Editing an antibody Fv against a helix-turn-helix regulator

The target is a helix-turn-helix transcriptional regulator from Hyphomicrobiales.

Target sequence: MGKFETSRGPEEITDLSLRERECLLWVARGKSSWDIGVILGISENTVNFHMKNVMRKLNVSSRTVAAMKAVESRIIEL

Starting Fv, with heavy (H:) and light (L:) chains each numbered sequentially: VH: QVQLVQSGAEVKKPGASVKVSCKAFGYTFTLFDIHWVRQAPGQGLEWVGWISPQEGRANYAQKFQGRVTMTRDTSISTAYMELSRLRSDDTAVYYCARDGSSEIAFAIWGQGTMVTVSS VL: DIQMTQSPSSVSASVGDRVTIACRASESIDEDLNWYQQRPGKAPQLLIYAASSLQSGVPSRFSGSGSGTDFTLTINSLQPEDFATYYCQQDFGTRWTFGGGTKLEIK

This is the structural model for those sequences.
Amino acid sequence: MGKFETSRGPEEITDLSLRERECLLWVARGKSSWDIGVILGISENTVNFHMKNVMRKLNVSSRTVAAMKAVESRIIEL
Amino acid sequence: QVQLVQSGAEVKKPGASVKVSCKAFGYTFTLFDIHWVRQAPGQGLEWVGWISPQEGRANYAQKFQGRVTMTRDTSISTAYMELSRLRSDDTAVYYCARDGSSEIAFAIWGQGTMVTVSS
Amino acid sequence: DIQMTQSPSSVSASVGDRVTIACRASESIDEDLNWYQQRPGKAPQLLIYAASSLQSGVPSRFSGSGSGTDFTLTINSLQPEDFATYYCQQDFGTRWTFGGGTKLEIK
């Protein structure tokens, strides 16, 4: 049993903003920054800004890993 | 040095259109949105809309829907705001503004362009 | 659209005073609230972003607080250059809005 079988690690939980959660949810649903911008009524640049912050807060280097980690950790729900 | 430089003052008659330019210096133009904010004499700030230079997509305040068009020319790092069917209460200073490198808020402002609409 | 209500509309104060300015959103905007200072004849300048984060180069006598619907800007030990108009602005919604402004005048 590896330590990653649970969705919780002490340092893996962080305080994502509402907009960060919304952007991350749509990334987990397979949407591009362009599509997310249209859906949320914000620019692609604003989406990219939020995802940069999400990756920093979750300490990951890709939005795919950020989405997988957040779903597994129940930070977001599909 | 990051800077936004706007076109000069305009005097227009009611019913005309005006197009204000905003030229960006010192950064990669396509990576940041340009917002437009206006201020009538003695009044507060009013958000007009934004344009994304990368995608060319814009979002406008409800009050300006159907009268404002925001465009850009990425080859000269310039954003434009055109307001049509002008009326006297469109008299204002029009600012362009950009977000900062680490925040969305309006950290960089142009000098403003006075647009006067009078008969 | 989200309406932003600032109060008071004006305030008179003396150098050295502590001043607070309130901003209320018509619905929750999380911490997506910015504060700007505008001196006469000048473009606005960003003071506070994300409700409480101080913009680079802004003196520490400025502070912001709040989340949800109720926000405050506080200026401690007012200086002569602080006499200006202050605006709050939300960047939570799809369309952004400013408060009506608070003019800070010398007493």
């Amino acid at each position: 049993m590896g330590k990653f079988e649970t969705s919780r690690g002490p340092e893996e939980i962080t305080d994502l903003s509402l907009r960060e959660r919304e952007c991350l949810l749509w990334v987990a649903r397979g949407k591009s920054s362009w599509d997310i911008g249209v859906i949320l009524g914000i620019s692609e640049n604003t989406v990219n800004f939020h995802m940069k912050n999400v990756m920093r807060k979750l300490n990951v280097s890709s939005r795919t890993v950020a989405a997988m980690k957040a779903v597994e950790s129940r930070i977001i729900e599909l | 040095q990051v800077q936004l430089v706007q076109s000069g003052a305009e005097v227009k008659k009611p019913g005309a259109s005006v197009k204000v330019s905003c030229k960006a210096f010192g950064y990669t133009f396509t990576l940041f949105d340009i917002h437009w904010v206006r201020q009538a004499p003695g009044q507060g700030l009013e958000w007009v809309g934004w344009i994304s230079p990368q995608e060319g997509r814009a979002n406008y305040a409800q009050k300006f829907q159907g009268r404002v068009t925001m465009t850009r020319d990425t080859s000269i790092s310039t954003a434009y705001m055109e307001l049509s069917r002008l009326r006297s209460d469109d008299t204002a200073v029009y600012y362009c503004a950009r977000d900062g490198s680490s925040e969305i808020a309006f950290a960089i402002w142009g000098q403003g362009t006075m647009v006067t609409v009078s008969s | 659209d989200i309406q932003m209500t600032q109060s008071p509309s004006s305030v008179s104060a003396s150098v050295g005073d502590r001043v607070t300015i309130a901003c209320r959103a018509s619905e929750s905007i999380d911490e997506d609230l910015n504060w700007y200072q505008q001196r006469p004849g000048k473009a606005p300048q960003l003071l506070i972003y994300a409700a409480s984060s101080l913009q680079s180069g802004v003196p520490s006598r400025f502070s912001g607080s709040g989340s949800g619907t109720d926000f405050t800007l506080t200026i401690n030990s007012l200086q002569p250059e602080d006499f200006a108009t202050y605006y709050c602005q939300q960047d939570f919604g799809t369309r952004w809005t400013f408060g009506g402004g608070t003019k800070l005048e010398i007493k």

All structures here are computer models, and the binding outcomes drawn from them are predictions, not measurements.

What happens with H:W50S, in CDR-H2?

Prediction: Binding is expected to be far weaker. H:Trp50 rests against target Ile42 and Ser43, and with serine the Fv has no reliable placement. The small side chain probably cannot replace the indole's broad packing surface.

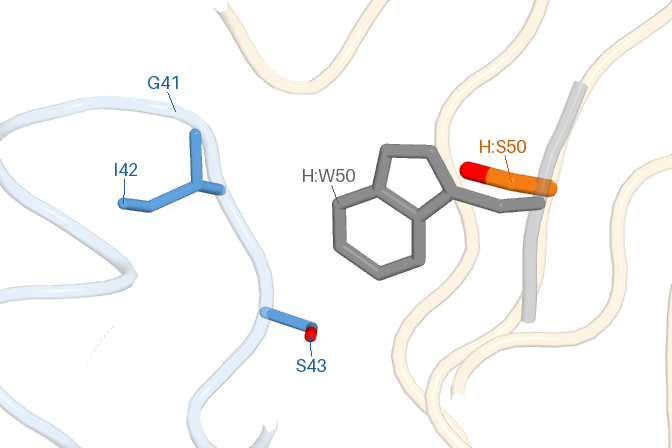
H:W50S overlaid on the earlier pose, with the old side chain gray, the new one orange, and target Gly41, Ile42 and Ser43 blue. The close-ups each come from a single predicted structure, whose polar contacts are dashed; the text goes by what most predictions agree on, which may be fewer bonds.

How does H:E55D/H:N59D/L:D30Y compare with the start?

Prediction: It is a much poorer predicted binder. H:Glu55, H:Asn59 and L:Asp30 hydrogen-bond to the target backbone at Glu44, Gly41 and Leu18, respectively, and H:Glu55 also lies against target Trp34. Such bonds depend on reach and geometry, but the new pose is uncertain and no single edit can be blamed.

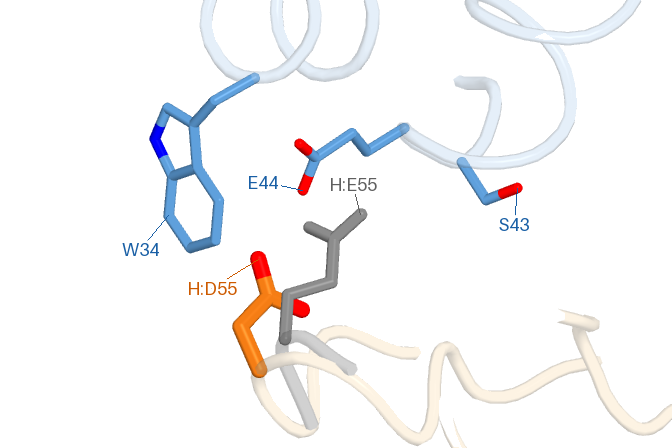
H:E55D overlaid on the earlier pose, near target Trp34, Ser43 and Glu44.

What does H:W50H/L:T94Y do?

Prediction: The pair is predicted to destabilize the complex severely. Histidine offers target Ile42 and Ser43 a smaller ring, while tyrosine adds bulk where L:Thr94 of CDR-L3 meets target Gly41. Either might spoil the fit around this loop, though no dependable pose emerges to show how.

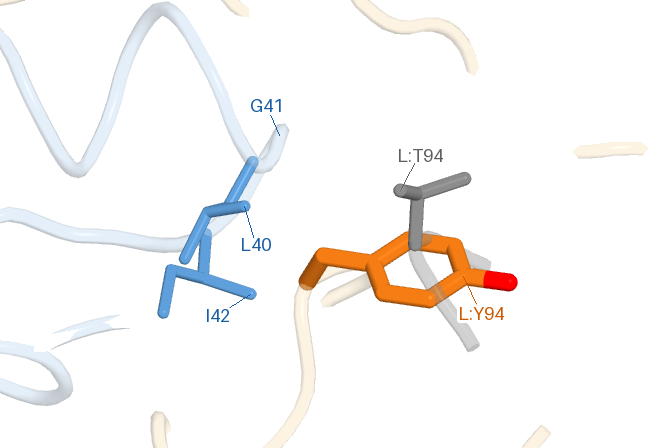
L:T94Y beside target Leu40, Gly41 and Ile42.

How does the more hydrophobic candidate H:L31F/L:D30M/L:D32L fare?

Prediction: It is predicted to bind far worse, with no settled pose. H:Leu31 and L:Asp32 only graze target Asn45 and Arg19, respectively, whereas L:Asp30 bonds to the backbone of target Leu18. Methionine is unlikely to keep that bond, although the other edits may also contribute.

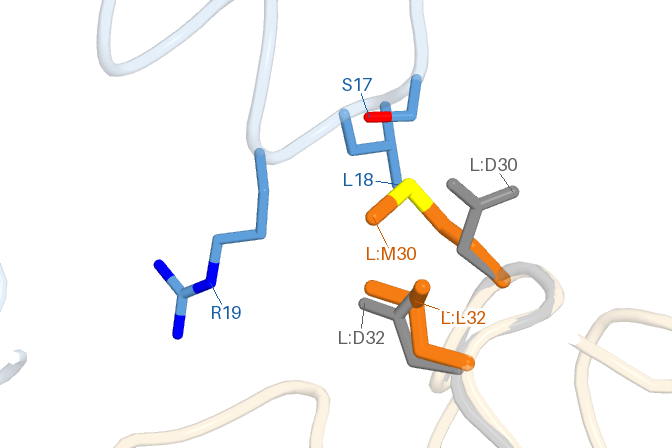
L:D30M/L:D32L superimposed on the earlier pose, with target Ser17, Leu18 and Arg19.

What follows when H:S102R puts a positive charge in CDR-H3?

Prediction: The predicted effect is negative. H:Ser102 brushes target Phe49, and the arginine variant cannot be placed reliably. Repulsion from nearby target Lys52 is a plausible cause, as is the extra bulk.

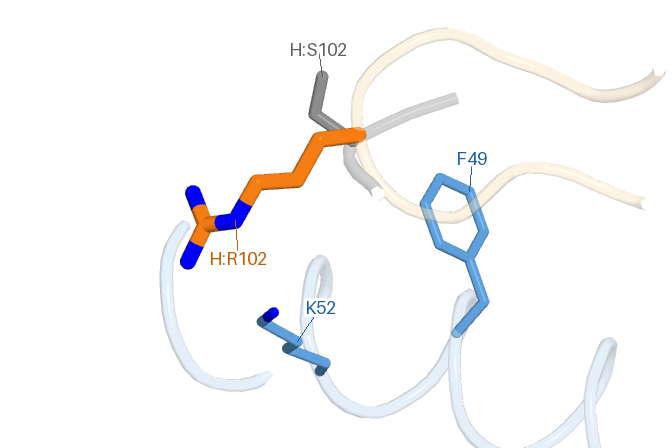
H:S102R overlaid on the earlier pose, near target Phe49 and Lys52.

What about L:D30E/L:T94I, confined to the light chain?

Prediction: Predicted binding is much weaker. Glutamate keeps the charge but lengthens the side chain that bonds to target Leu18, and isoleucine removes a hydroxyl beside target Gly41. These sites may need a close fit, but the pose is unresolved and the edits are not separated.

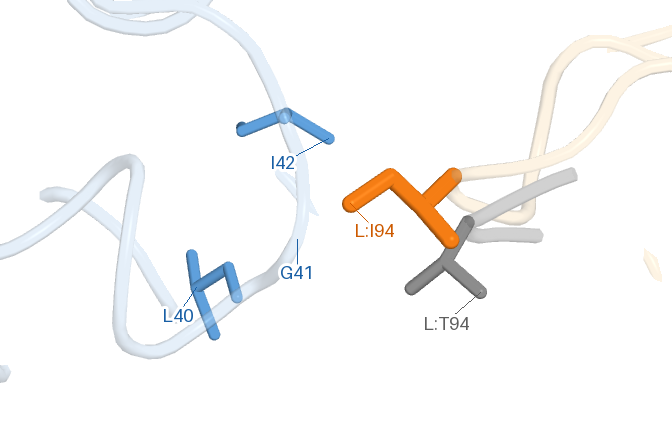
L:T94I on the earlier pose, with target Leu40, Gly41 and Ile42.

How does CDR-H2 respond to H:R57W?

Prediction: The edit is predicted to destabilize the complex greatly. H:Arg57 lies against target Val38 and hydrogen-bonds to the backbone of target Ile42. The variant's contacts are uncertain, but a rigid ring probably cannot mimic arginine's flexible stem and hydrogen-donating tip. The start remains the running best.

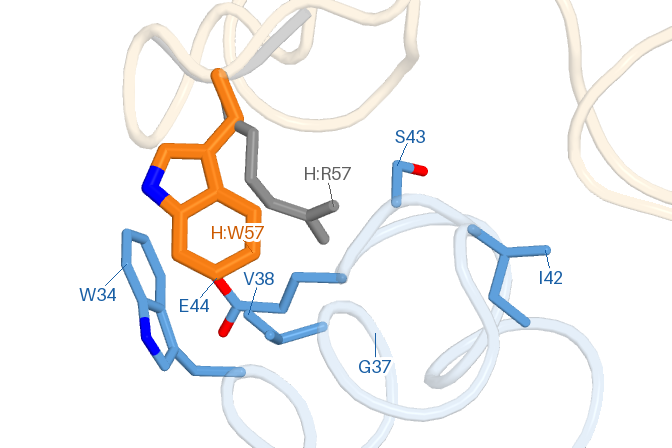
H:R57W overlaid on the earlier pose, among target Trp34, Val38 and Ile42.

What does H:S101D, an added acid in CDR-H3, change?

Prediction: This candidate is predicted to bind better and becomes the running best. H:Ser101 has no consistent partner, whereas H:Asp101 hydrogen-bonds through its backbone to target Lys52. Since the carboxylate does not make that bond, it may help by shaping the loop or attracting the lysine.

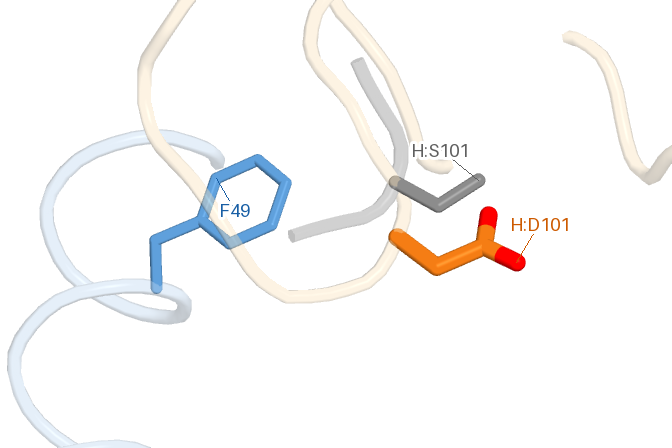
H:S101D with target Phe49.

With H:Asp101 in place, what does H:S102D/H:E103V do?

Prediction: Predicted binding is stronger, and both edits carry forward. H:Asp102 trades serine's glancing contact with target Phe49 for a salt bridge to target Lys52. H:Val103 only skims target Phe49, as the glutamate does. The bridge is the likelier explanation and fits the earlier arginine result, but neither edit is tested alone.

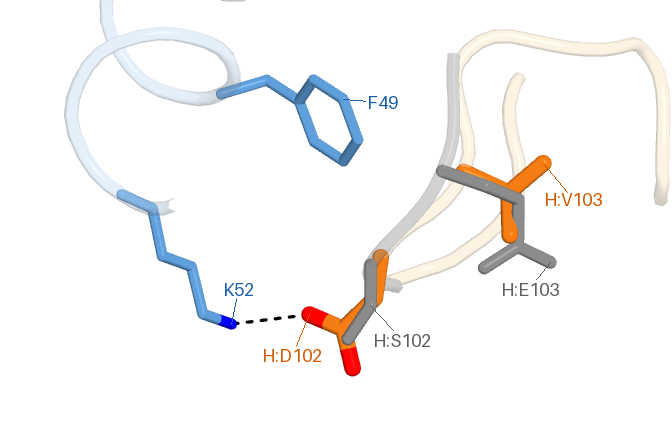
H:S102D/H:E103V beside target Phe49 and Lys52.

Where does H:T30H/H:W50L/H:D102W lead?

Prediction: The predicted effect is strongly negative, with no trustworthy pose. The edits remove the acid paired with target Lys52, replace the indole over target Ile42 and Ser43, and alter H:Thr30, whose backbone bonds to target Asn45. Several losses may add together.

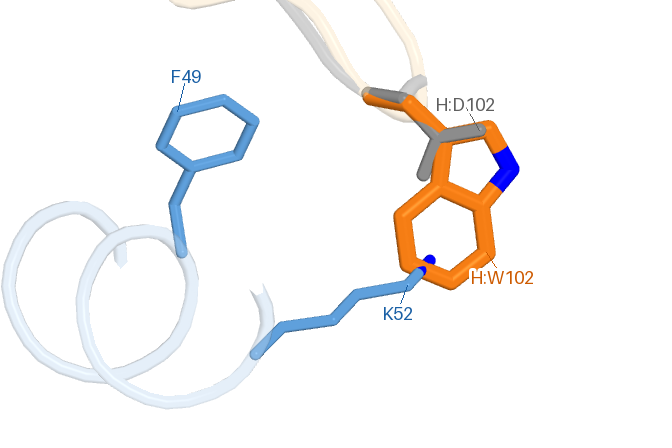
H:D102W superimposed on the earlier pose, near target Phe49 and Lys52.

What is the effect of H:W50Q?

Prediction: The result is a far poorer predicted binder with an ill-defined placement. Glutamine is longer than serine, yet it is flexible and polar. Every replacement tried here is smaller than tryptophan, which suggests that target Ile42 and Ser43 favor its large, flat face.

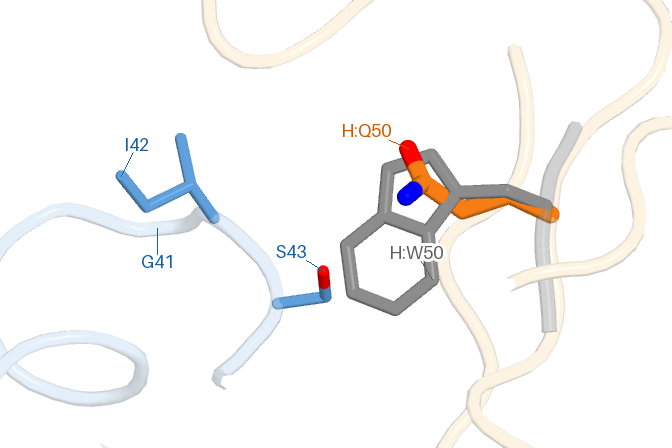
H:W50Q on the earlier pose, with target Gly41, Ile42 and Ser43.

How does H:T30S/H:R57Y compare with the running best?

Prediction: It is predicted to bind much worse, and its contacts cannot be assigned. Serine could in principle preserve the backbone bond from H:Thr30 to target Asn45. Losing the bond from H:Arg57 to target Ile42 seems the likelier cause, given H:R57W, though the pair leaves this open.

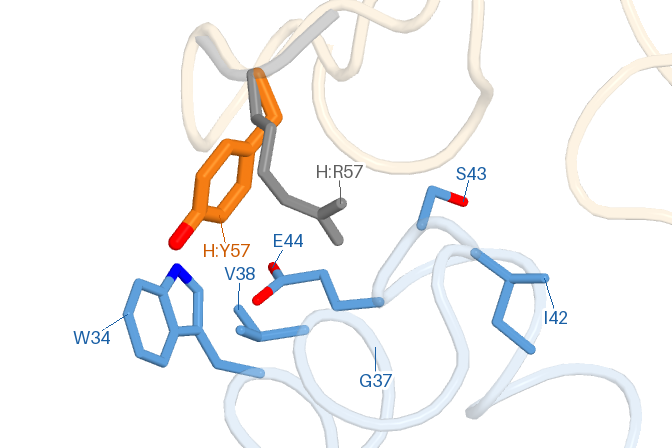
H:R57Y overlaid on the earlier pose, among target Trp34, Val38 and Ile42.

What happens in CDR-H1 with H:D33S?

Prediction: Modelled binding is far weaker, and the pose becomes unreliable. H:Asp33 hydrogen-bonds to target Ser43 and Asn45. A branched carboxylate can accept bonds from both, a span that serine's short side chain probably cannot cover.

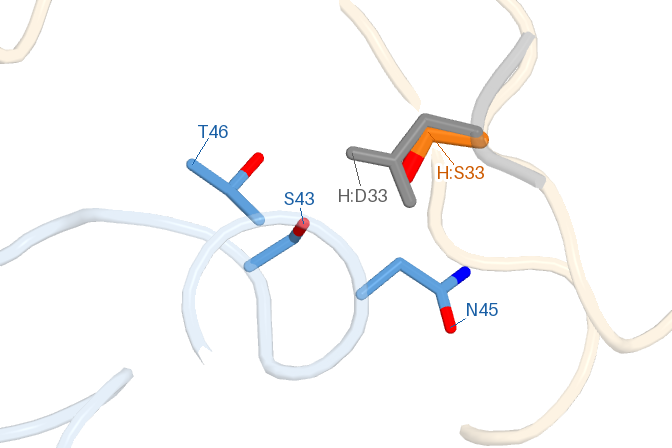
H:D33S on the earlier pose, with target Ser43, Asn45 and Thr46.

What comes of H:L31E/H:F32I/H:D99W, spanning CDR-H1 and CDR-H3?

Prediction: The combination is predicted to stabilize the complex and becomes the running best. H:Glu31 keeps leucine's backbone bond to target Asn45, which H:Ile32, like phenylalanine, hardly meets. H:Asp99 has no lasting target contact, but H:Trp99 settles against target Asn45 and Thr46. The backbone bond from H:Asp101 to target Lys52, absent in the preceding best, also returns. The new packing plausibly helps, although no candidate isolates it.

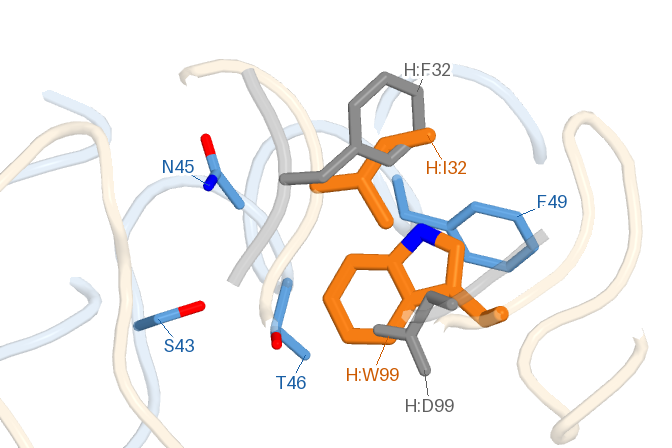
H:D99W/H:F32I beside target Ser43, Asn45, Thr46 and Phe49.

What does an aromatic ring do in CDR-H2, with H:S52F?

Prediction: This candidate is predicted to bind far worse. H:Ser52 lightly touches target Ser43 and Asn45, while phenylalanine presses against target Glu44 and Asn45. H:Asp33 gains packing and a backbone bond with that asparagine but loses its side-chain bond to it. H:Thr30 loses its bond there too, and H:Glu55 no longer rests on target Trp34. The ring appears to disrupt more than it adds.

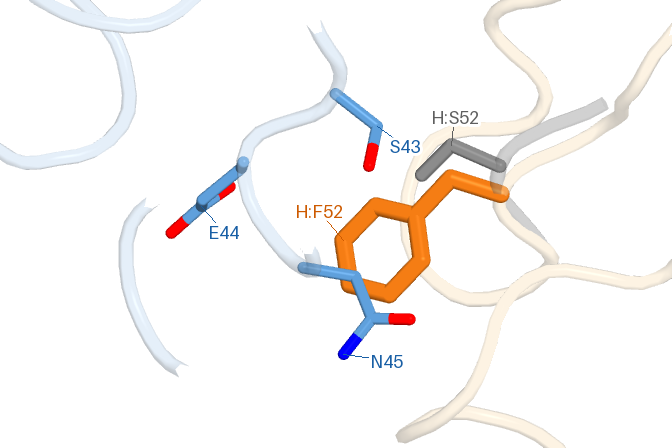
H:S52F beside target Ser43, Glu44 and Asn45.

The overall best carries H:L31E/H:F32I/H:D99W/H:S101D/H:S102D/H:E103V. It is a far better predicted binder than the start, and its interface is modelled with confidence.

Final sequence: VH: QVQLVQSGAEVKKPGASVKVSCKAFGYTFTEIDIHWVRQAPGQGLEWVGWISPQEGRANYAQKFQGRVTMTRDTSISTAYMELSRLRSDDTAVYYCARWGDDVIAFAIWGQGTMVTVSS VL: DIQMTQSPSSVSASVGDRVTIACRASESIDEDLNWYQQRPGKAPQLLIYAASSLQSGVPSRFSGSGSGTDFTLTINSLQPEDFATYYCQQDFGTRWTFGGGTKLEIK

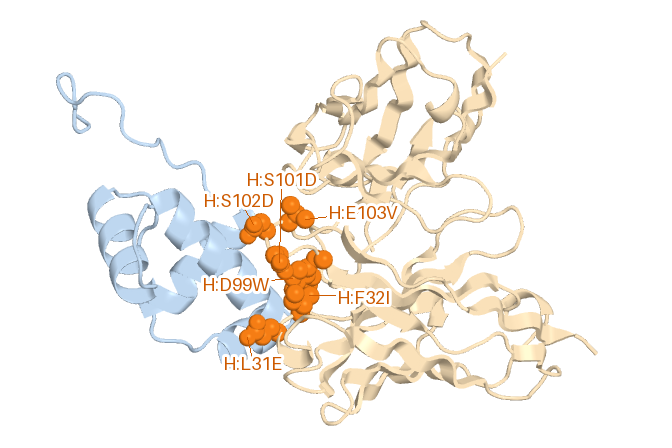
The whole final complex, with the target pale blue, the binder pale orange, and side chains that differ from the start as orange spheres.

The predictions favor a close fit along the target from Gly41 to Thr46. That means broad aromatic faces at H:Trp50 and probably H:Trp99, a carboxylate at H:Asp33, and a long hydrogen-bond donor at H:Arg57. The backbones of H:Thr30 and H:Glu31 hold target Asn45, while H:Glu55 reaches target Trp34 and the backbone of Glu44 despite the like charge.

They also favor acidic H:Asp101 and H:Asp102 near target Lys52, with hydrophobic H:Ile104 retained against target Phe49. In the light chain, L:Asp30 and L:Phe92 cover the target's Leu18 and Arg19 patch, and compact L:Thr94 meets target Gly41, though none is tested alone.

The predictions argue against shrinking H:Trp50 or H:Asp33, putting rings in place of H:Ser52 or H:Arg57, and placing a positive side chain near target Lys52. Added bulk seems useful only where it leaves the existing hydrogen bonds intact.